Interviewer: A phenylalanine sits on a strand of this viral capsid protein, in a site it shares with several tyrosines and many small polar residues. The binder is a nanobody.

The target sequence is: MYGRRGYSRSYRRGYSRSVKPVKYSNETYNSNVAYNYSGSTPGSQYVTLIDAISQTGMRKVKNFTLNITQSPVYNSNQTVKAVSSFVYALVYLPDGVSATALNIGSGSNSVSLYEPNQNIIMSGVCSSDNGQLRLTTRLARNLNSGDKILLIYRPTSTSPGASGDFVNISAMCNYSISF

The starting design is: QVQLVESGGGLVQAGGSLRLSCAASGLTFSRYSMAWFRRAPGKEREFVAAIQPDDGITYYADSVKGRFTISRDHAKNTVSLQMNSLRPEDTAVYYCAARQGYTNDPYTHPKLYAYWGQGTRVTVSA

Structure prediction before any mutation:
Amino acid sequence: MYGRRGYSRSYRRGYSRSVKPVKYSNETYNSNVAYNYSGSTPGSQYVTLIDAISQTGMRKVKNFTLNITQSPVYNSNQTVKAVSSFVYALVYLPDGVSATALNIGSGSNSVSLYEPNQNIIMSGVCSSDNGQLRLTTRLARNLNSGDKILLIYRPTSTSPGASGDFVNISAMCNYSISF
Amino acid sequence: QVQLVESGGGLVQAGGSLRLSCAASGLTFSRYSMAWFRRAPGKEREFVAAIQPDDGITYYADSVKGRFTISRDHAKNTVSLQMNSLRPEDTAVYYCAARQGYTNDPYTHPKLYAYWGQGTRVTVSA
């Protein structure tokens, strides 16, 4: 991950002598994405947090912490703004599977990110009133060659925003990864 | 530091072709959607074409569909715009733009893009 300066120190835990400790590095990933929710039925936004690699072997990831801040931007003189709540999901995407094949927010009537078998690591709602969301999990997951971790989100409302309005969505994700 | 640098602009007669190129540095190219916008004299910036990072799906403005082709080269961290059958109304400053991620909706508004190049001028003479 270019641009991150997470140094992990070697940690020794009280393992049995028959078990070699897995060494993890701590990583931070940031994204800042503008979302346009004017016009028709709002769609899903997809952000790659952990890229696929082609190298053989398995990466292990754990201890995800996701921090979201929503910052609406008003580009009109309208006195009332439709500020939508957003559903966020951190999703494991196996090699060879397109994110849009999950049918999350991709069709005219498809509004749920939580359809069965979508490999959701964690999910939550960031309300327009709070503007901030924090999600955390200690669960570990294996990433085979070609696997990815995505952040997927969409508005909870089907109401369009005012023309020219956007929401800036800042996401910071911390996690531990081993190679 | 993210930098987007356009090249390939110039003067061409109507019916001719030009190829614009945009070199991207300081970003993880595979995570970004790339787009071309243009601004004609006296007009607002308008969407031309976009290419998504993962599946390579492309989008085009109706005014350029069938004539322009956007492509990306991950080895060179470049996005290109092949412009064929140029018309005088294609005269504009062309801007390369980048945004993180992708969506199942078109990426047509400039405020959706975080990074911008300085632009390259294209003039199409009658």
């Amino acid at each position: 991950m270019y641009g991150r300066r997470g140094y992990s120190r070697s940690y020794r835990r009280g393992y049995s002598r028959s078990v070699k400790p897995v060494k993890y590095s701590n990583e931070t990933y940031n994204s800042n994405v503008a979302y346009n929710y004017s016009g028709s039925t709002p769609g899903s936004q997809y952000v790659t947090l952990i890229d696929a690699i082609s190298q053989t072997g398995m990466r292990k990831v754990k201890n995800f912490t996701l921090n979201i801040t929503q910052s609406p931007v008003y580009n009109s003189n309208q006195t009332v703004k439709a500020v939508s709540s957003f559903v966020y999901a951190l999703v494991y995407l196996p090699d060879g599977v397109s994110a849009t094949a999950l049918n999350i927010g991709s069709g005219s009537n498809s509004v749920s990110l939580y359809e069965p078998n979508q490999n959701i690591i964690m999910s939550g709602v960031c309300s327009s009133d709070n503007g901030q969301l924090r999600l955390t999990t200690r669960l570990a997951r294996n990433l085979n060659s070609g696997d990815k971790i995505l952040l997927i989100y969409r508005p909870t409302s089907t109401s369009p925003g005012a023309s020219g309005d956007f929401v800036n969505i800042s996401a910071m994700c911390n996690y531990s990864i081993s190679f | 530091q993210v930098q987007l640098v356009e090249s390939g602009g110039g003067l061409v007669q109507a019916g001719g072709s030009l190829r614009l190129s945009c070199a991207a540095s300081g970003l993880t190219f595979s995570r970004y959607s790339m787009a071309w916008f243009r601004r004609a004299p006296g007009k607002e910036r308008e969407f031309v074409a976009a290419i998504q990072p993962d599946d390579g799906i492309t989008y085009y403005a109706d005014s350029v569909k069938g004539r322009f082709t956007i492509s990306r080269d991950h080895a060179k961290n470049t996005v290109s715009l092949q412009m064929n059958s140029l018309r005088p109304e294609d005269t504009a400053v062309y801007y390369c733009a980048a945004r993180q991620g992708y969506t199942n909706d078109p990426y047509t508004h400039p405020k959706l893009y975080a990074y911008w190049g300085q632009g390259t001028r294209v003039t199409v003479s009658a």

How do they meet?

Designer: Mostly through the binder's CDR3 loop, which reaches from target Tyr29 to that phenylalanine, Phe166. Numbering runs sequentially along each chain, without an antibody scheme. Every structure and outcome here is a computed prediction, and none is measured.

Interviewer: The first step is R99N. In CDR3, binder Arg99 hydrogen-bonds to target Gln45 and the backbone of Ala34. True or false: this edit would boost affinity.

Designer: False; predicted affinity goes down. The variant has no reliable placement on the target. Asparagine can form hydrogen bonds, but is probably too short to bridge those partners.

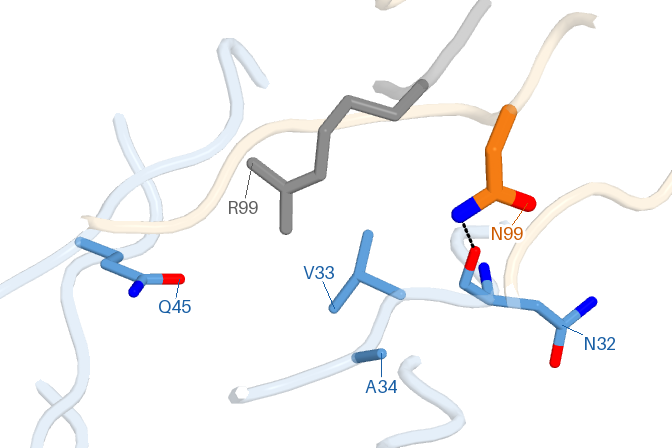
R99N is shown with the old side chain in gray, the new one in orange, and target Asn32, Val33, Ala34 and Gln45 in blue. In every panel, a dashed line is a polar contact in that particular model; the text counts only contacts that most of the models share.

Interviewer: R99I replaces the same bridging arginine with isoleucine. Is that expected to keep, gain or lose binding?

Designer: It is likely to lose binding, and the pose is again uncertain. A hydrocarbon side chain can make neither hydrogen bond, which may be why. Arg99 stays.

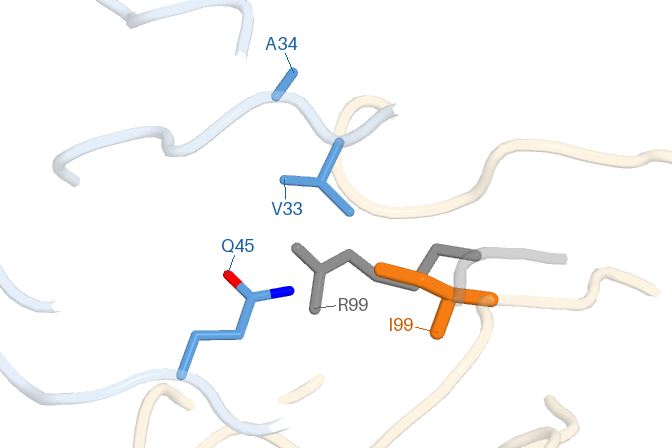
R99I is shown beside target Val33, Ala34 and Gln45.

Interviewer: N104E changes a CDR3 asparagine that hydrogen-bonds to the backbone of target Ser44. Is it worse at binding than the best design so far?

Designer: Yes, worse in the prediction, with no dependable pose. A second negative charge beside binder Asp105 may be unwelcome, though there are no contacts to confirm that.

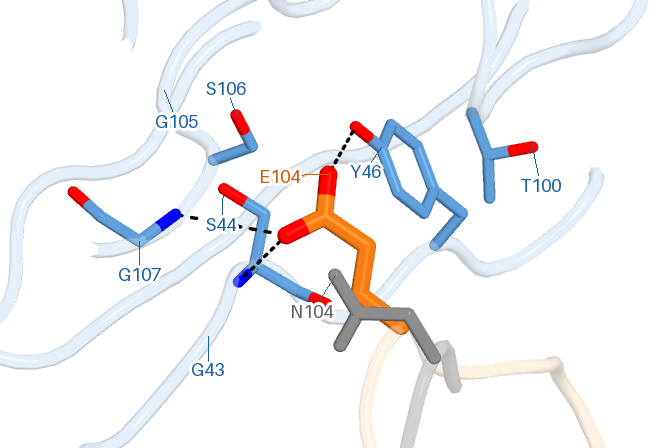
N104E appears with target residues including Gly43, Ser44 and Tyr46.

Interviewer: Binder Gln100, in CDR3, hydrogen-bonds to target Tyr29 and rests against Tyr29, Ser31 and Val47. Is binding lower or higher after Q100E?

Designer: Predicted binding is far higher, making this the best design so far. Glu100 keeps those contacts and adds hydrogen bonds to target Ser31 and the Asn32 backbone. With two accepting oxygens, a carboxylate probably suits this cluster of donors better than an amide. Meanwhile, target Asp51 loses its salt bridge with binder Arg31 and gains a hydrogen bond from binder Ser30.

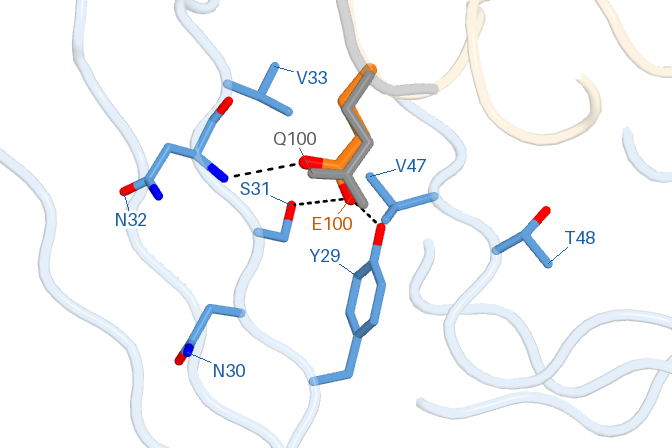
Q100E is drawn among target residues including Tyr29, Ser31, Asn32 and Val47.

Interviewer: With Glu100 carried forward, T28Y changes a CDR1 threonine that only grazes target Asp51. Does it give the target a stronger partner?

Designer: No, an equivalent one, as modelled. Tyr28 leans on target Tyr29, binder Arg31 regains its salt bridge and bonds to the target's Thr48 backbone, and binder Tyr107 meets target Tyr35. The extra contacts bring no clear benefit, so Thr28 stays.

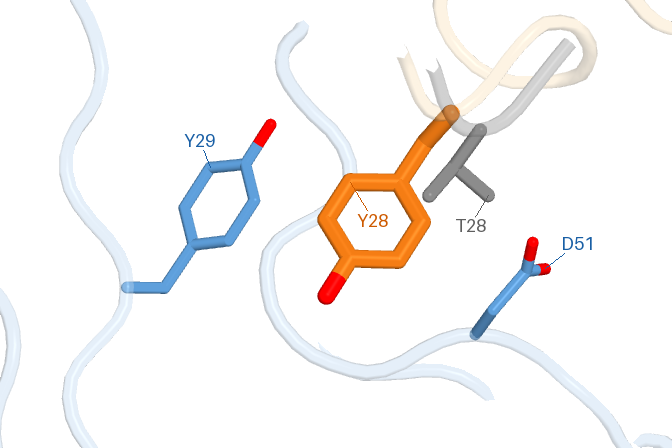
T28Y is shown next to target Tyr29 and Asp51.

Interviewer: That Tyr107, in CDR3, hydrogen-bonds to target Gln45. True or false: Y107N would raise affinity.

Designer: False; computed affinity stays about level, and the edit is not kept. Asn107 makes no lasting target contact, while binder Arg31 picks up the target's Thr48 backbone. The tyrosine's hydrogen bond seems to contribute little.

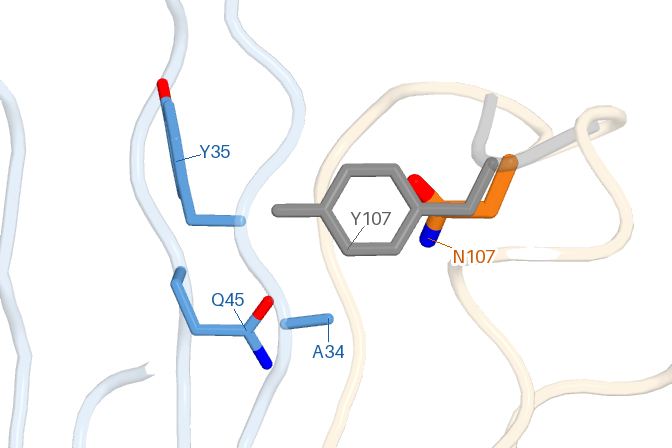
Y107N appears with target Ala34, Tyr35 and Gln45.

Interviewer: In CDR1, binder Arg31 lies against target Tyr29 and Thr48 and hydrogen-bonds to the Leu49 backbone. Should R31Y keep, gain or lose binding?

Designer: It is predicted to lose a great deal, and no convincing pose emerges. A rigid ring probably cannot mimic a flexible arginine that lies along the surface and donates a hydrogen bond at its tip.

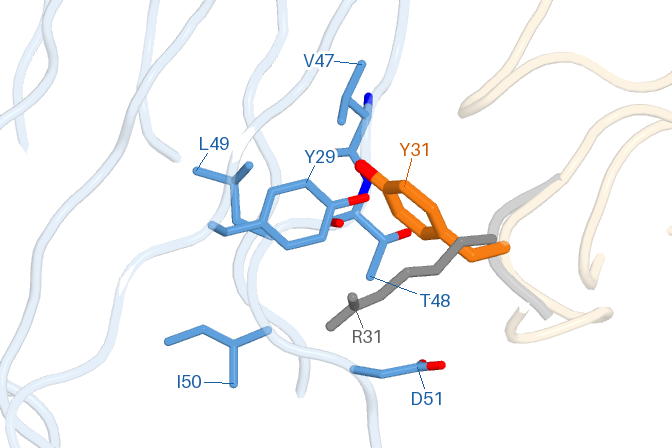
R31Y is laid onto the earlier design's pose, near target Tyr29, Thr48, Leu49 and Asp51.

Interviewer: R99D returns to the arginine linking target Ala34 and Gln45. Is this variant worse than the best design so far?

Designer: Yes, predicted binding is far worse, with no trustworthy placement. Aspartate is short, reverses the charge and cannot donate those hydrogen bonds. All three replacements suggest that this position needs both reach and donor groups.

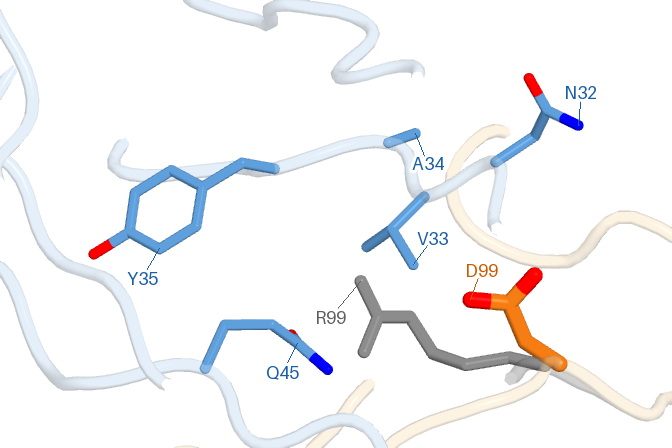
R99D is overlaid on the earlier design's pose, near target Ala34, Tyr35 and Gln45.

Interviewer: In CDR3, the backbone of Tyr102 hydrogen-bonds to target Gln45 and the Tyr46 backbone, and the residue nestles against target Tyr46, Ala99 and Thr100. Is binding lower or higher after Y102K?

Designer: Much lower in the prediction, and the pose is unresolved. Lysine has the same backbone atoms, so the likely cause is swapping a broad ring for a flexible, charged chain.

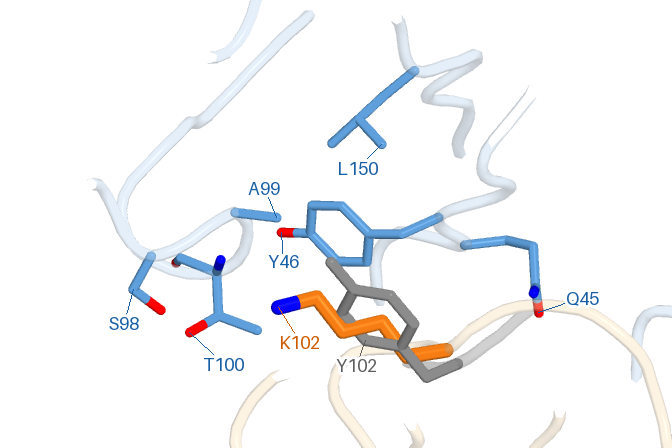
Y102K is laid onto the earlier design's pose, beside target Gln45, Tyr46, Ala99 and Thr100.

Interviewer: Y102I offers that same patch a hydrophobic side chain. Does it make a stronger partner?

Designer: No, a far weaker one is predicted. Ile102 retains the backbone pairing and packing with target Tyr46, but loses Gln45, Ala99 and Thr100. Binder Asn104 gains a backbone bond to target Ser44, while binder Glu100 loses its packing against target Ser31 and its bond to Asn32. The ring may help seat the whole loop.

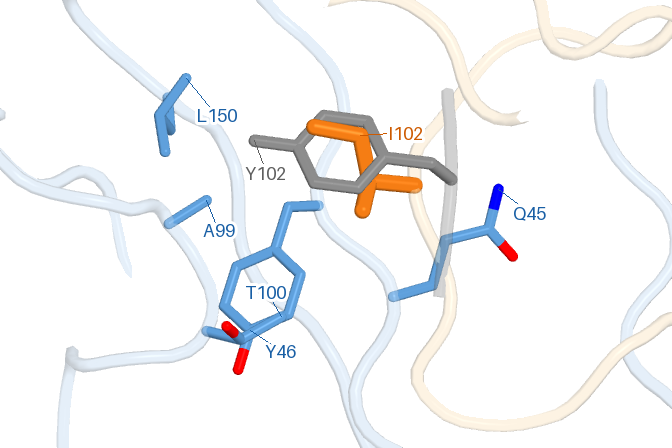
Y102I is shown with target Gln45, Tyr46, Ala99, Thr100 and Leu150.

Interviewer: Y107Q revisits the tyrosine bonded to target Gln45. True or false: it would boost affinity.

Designer: True, predicted affinity goes up, and Q100E/Y107Q becomes the best design so far. Gln107 hydrogen-bonds to the backbone of target Asn36, plausibly because it reaches one carbon farther than asparagine. Binder Arg31 also bonds to the target's Thr48 backbone, but that happens with Y107N too, without benefit.

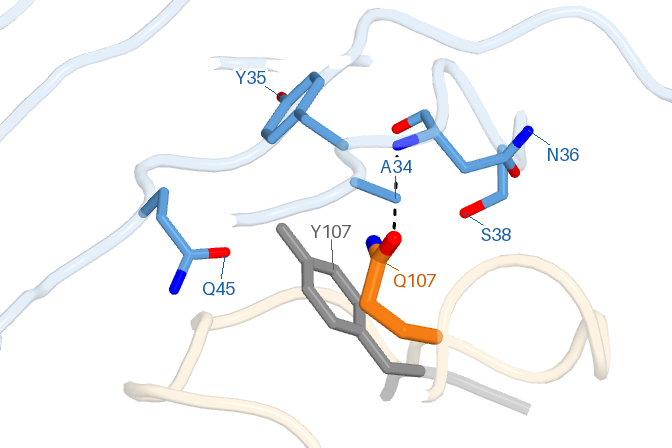
Y107Q appears among target residues including Tyr35, Asn36 and Gln45.

Interviewer: Binder Leu112, in CDR3, sits against target Ala34, Tyr35, Asn36 and Phe166. Is L112Q expected to keep, gain or lose binding?

Designer: It is likely to lose binding. Gln112 still touches Asn36 and Phe166, but gives up the other two. A polar amide probably fits this partly hydrophobic patch less well than leucine's branched tip.

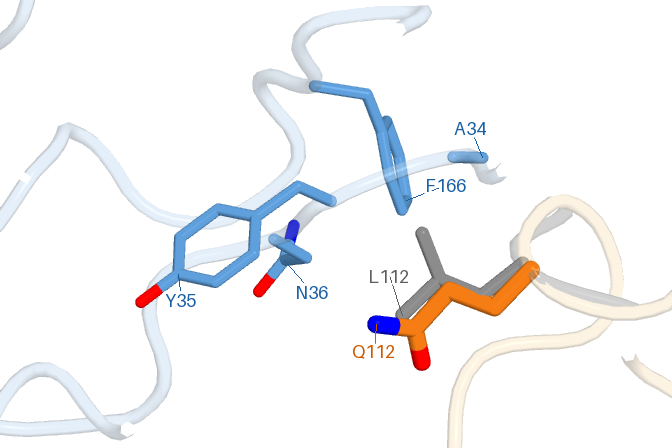
L112Q is drawn with target Ala34, Tyr35, Asn36 and Phe166.

Interviewer: Binder Asn104 now touches target Tyr46 as well as bonding to the Ser44 backbone. Is N104Y worse at binding than the best design so far?

Designer: No, they are predicted to be comparable. Tyr104 gives up the hydrogen bond and lies against target Tyr46 and Thr100, so packing may compensate. Asn104 stays, though its bond appears replaceable.

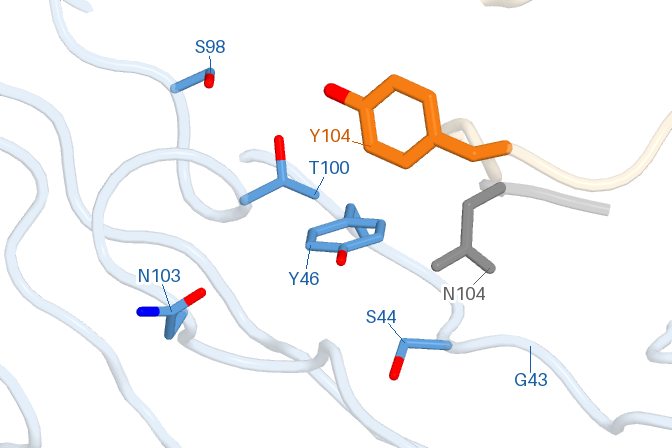
N104Y is shown near target Ser44, Tyr46 and Thr100.

Interviewer: Binder Glu100 hydrogen-bonds to target Tyr29, Ser31 and the Asn32 backbone, touches Val33, and reaches Gln45 through its own backbone. Is binding lower or higher after E100H?

Designer: Far lower, as computed. His100 keeps most of those bonds and touches target Val47 instead of Val33, and binder Arg31 recovers its salt bridge. But histidine, like the original glutamine, misses the Asn32 backbone, which suggests that the carboxylate's fit there matters.

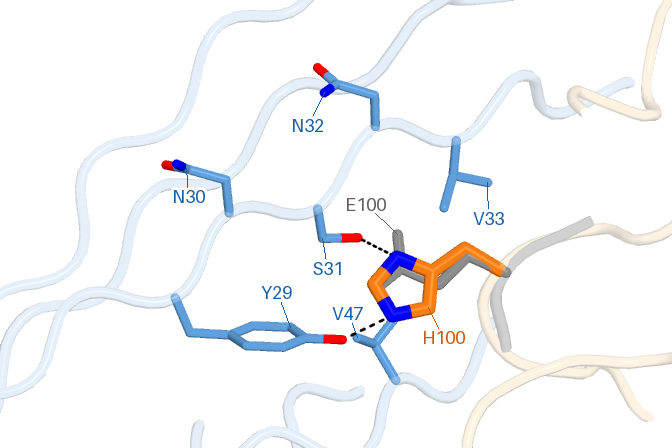
E100H appears with target residues including Tyr29, Ser31, Asn32 and Val47.

Interviewer: R31G removes a side chain now touching target Tyr29 and hydrogen-bonding to it and the Thr48 backbone. Does the target get a stronger partner?

Designer: No, a much weaker one is expected, with no settled pose. Glycine cannot supply those contacts and may loosen CDR1. Neither it nor tyrosine stands in for arginine.

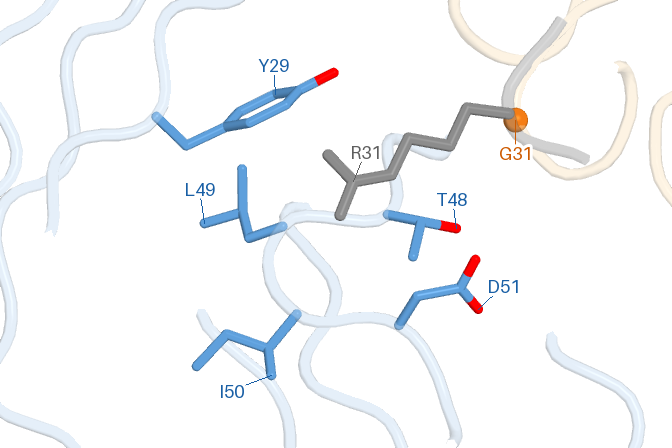
R31G is overlaid on the earlier design's pose, beside target Tyr29, Thr48 and Asp51.

Interviewer: Binder Asp105, in CDR3, only brushes target Thr41 and Gly43 at this point. True or false: D105L would increase affinity.

Designer: True, modelled affinity rises, and the edit joins the best design so far. Leu105 settles against target Tyr37 and Gly43, and binder Gln107 gains packing with target Tyr35 and Asn36. A nonpolar side chain probably makes better use of the nearby ring than an unpaired charge does.

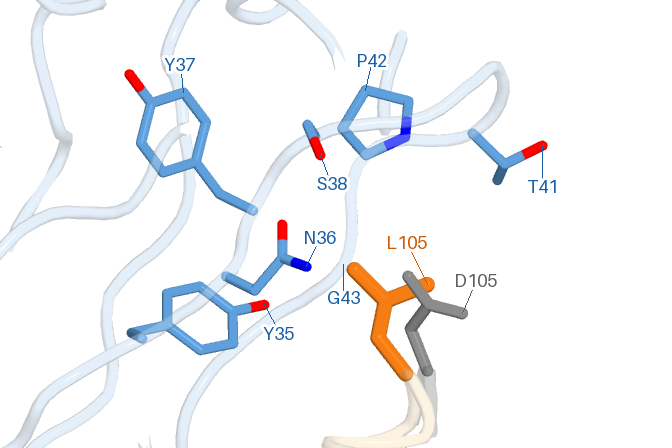
D105L is drawn among target residues including Tyr37, Thr41 and Gly43.

Interviewer: L112Y enlarges the leucine resting on target Ala34, Tyr35, Asn36 and Phe166. Should it keep, gain or lose binding?

Designer: It is predicted to lose heavily. The binder takes a different pose, with Tyr112 against target Ala52, Ile53 and Phe179 and its backbone bonded to Ser54. The ring may be too bulky for the original patch.

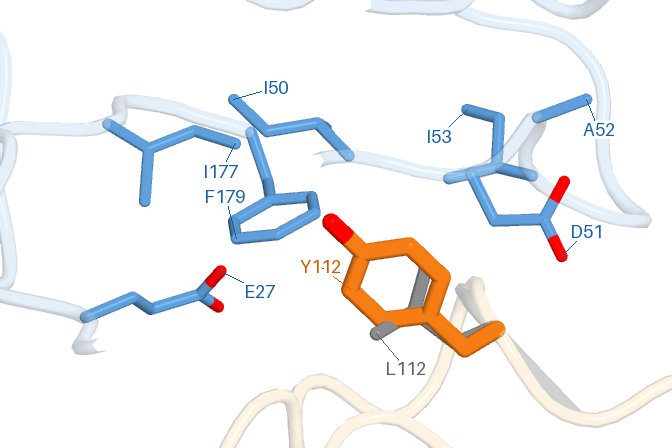
L112Y is shown with the old binder laid onto the new pose, near target Ala52, Ile53 and Phe179.

Interviewer: P106V changes a CDR3 proline with no persistent target contact. Is it worse than the best design so far?

Designer: Yes, predicted binding is far worse. Val106 has no stable contact either, so direct interactions do not explain it. However, binder Glu100 loses its packing against target Tyr29 and Ser31 and its bond to Asn32. Proline's constrained backbone may hold the loop in shape.

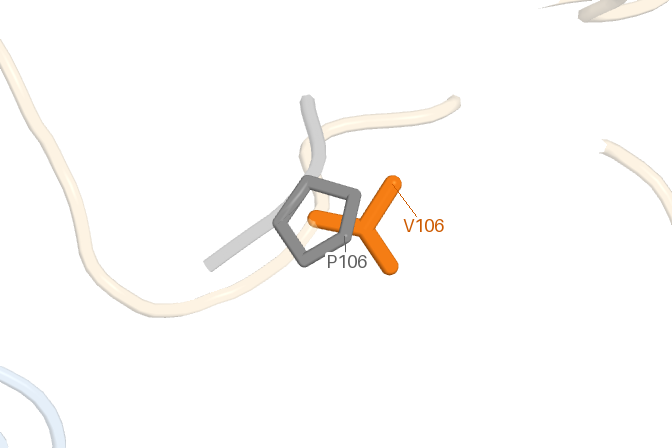
P106V is shown with no target residue close enough to be drawn.

Interviewer: Which design ranks highest overall?

Designer: Q100E/D105L/Y107Q, which is predicted to bind far better than the start and has a confidently modelled interface.

Its sequence is: QVQLVESGGGLVQAGGSLRLSCAASGLTFSRYSMAWFRRAPGKEREFVAAIQPDDGITYYADSVKGRFTISRDHAKNTVSLQMNSLRPEDTAVYYCAAREGYTNLPQTHPKLYAYWGQGTRVTVSA

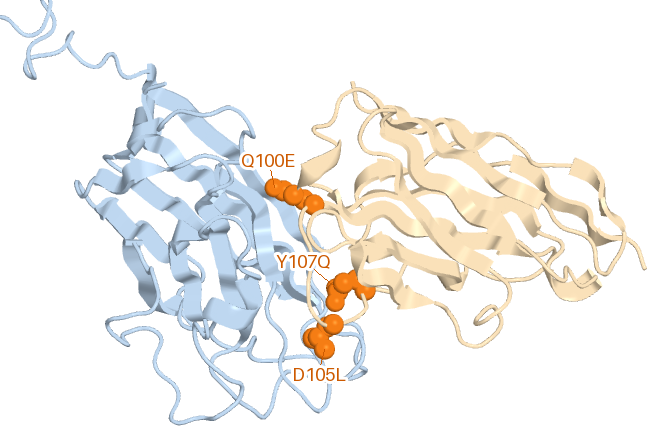
The whole final complex shows the target in pale blue and the binder in pale orange, with side chains that differ from the start as orange spheres.

Interviewer: What does this target want from a binder?

Designer: The predictions favor polar side chains that reach its exposed backbone: glutamate at binder position 100 for target Asn32, Tyr29 and Ser31, arginine at 99 for Ala34, arginine at 31 for Thr48 and Leu49, and glutamine at 107 for Asn36. Around these they favor well-sized packing groups, with binder Tyr102 on target Tyr46, binder Leu105 on target Tyr37, and binder Leu112 by target Phe166. Binder Pro106 seems to support the loop, while positions 28 and 104 tolerate tyrosine.

They argue against replacing either arginine or that proline, losing the carboxylate at 100 or the ring at 102, putting glutamate at 104, or making 112 polar or bulky. They also give little reason to chase the salt bridge to target Asp51, which the best design does without.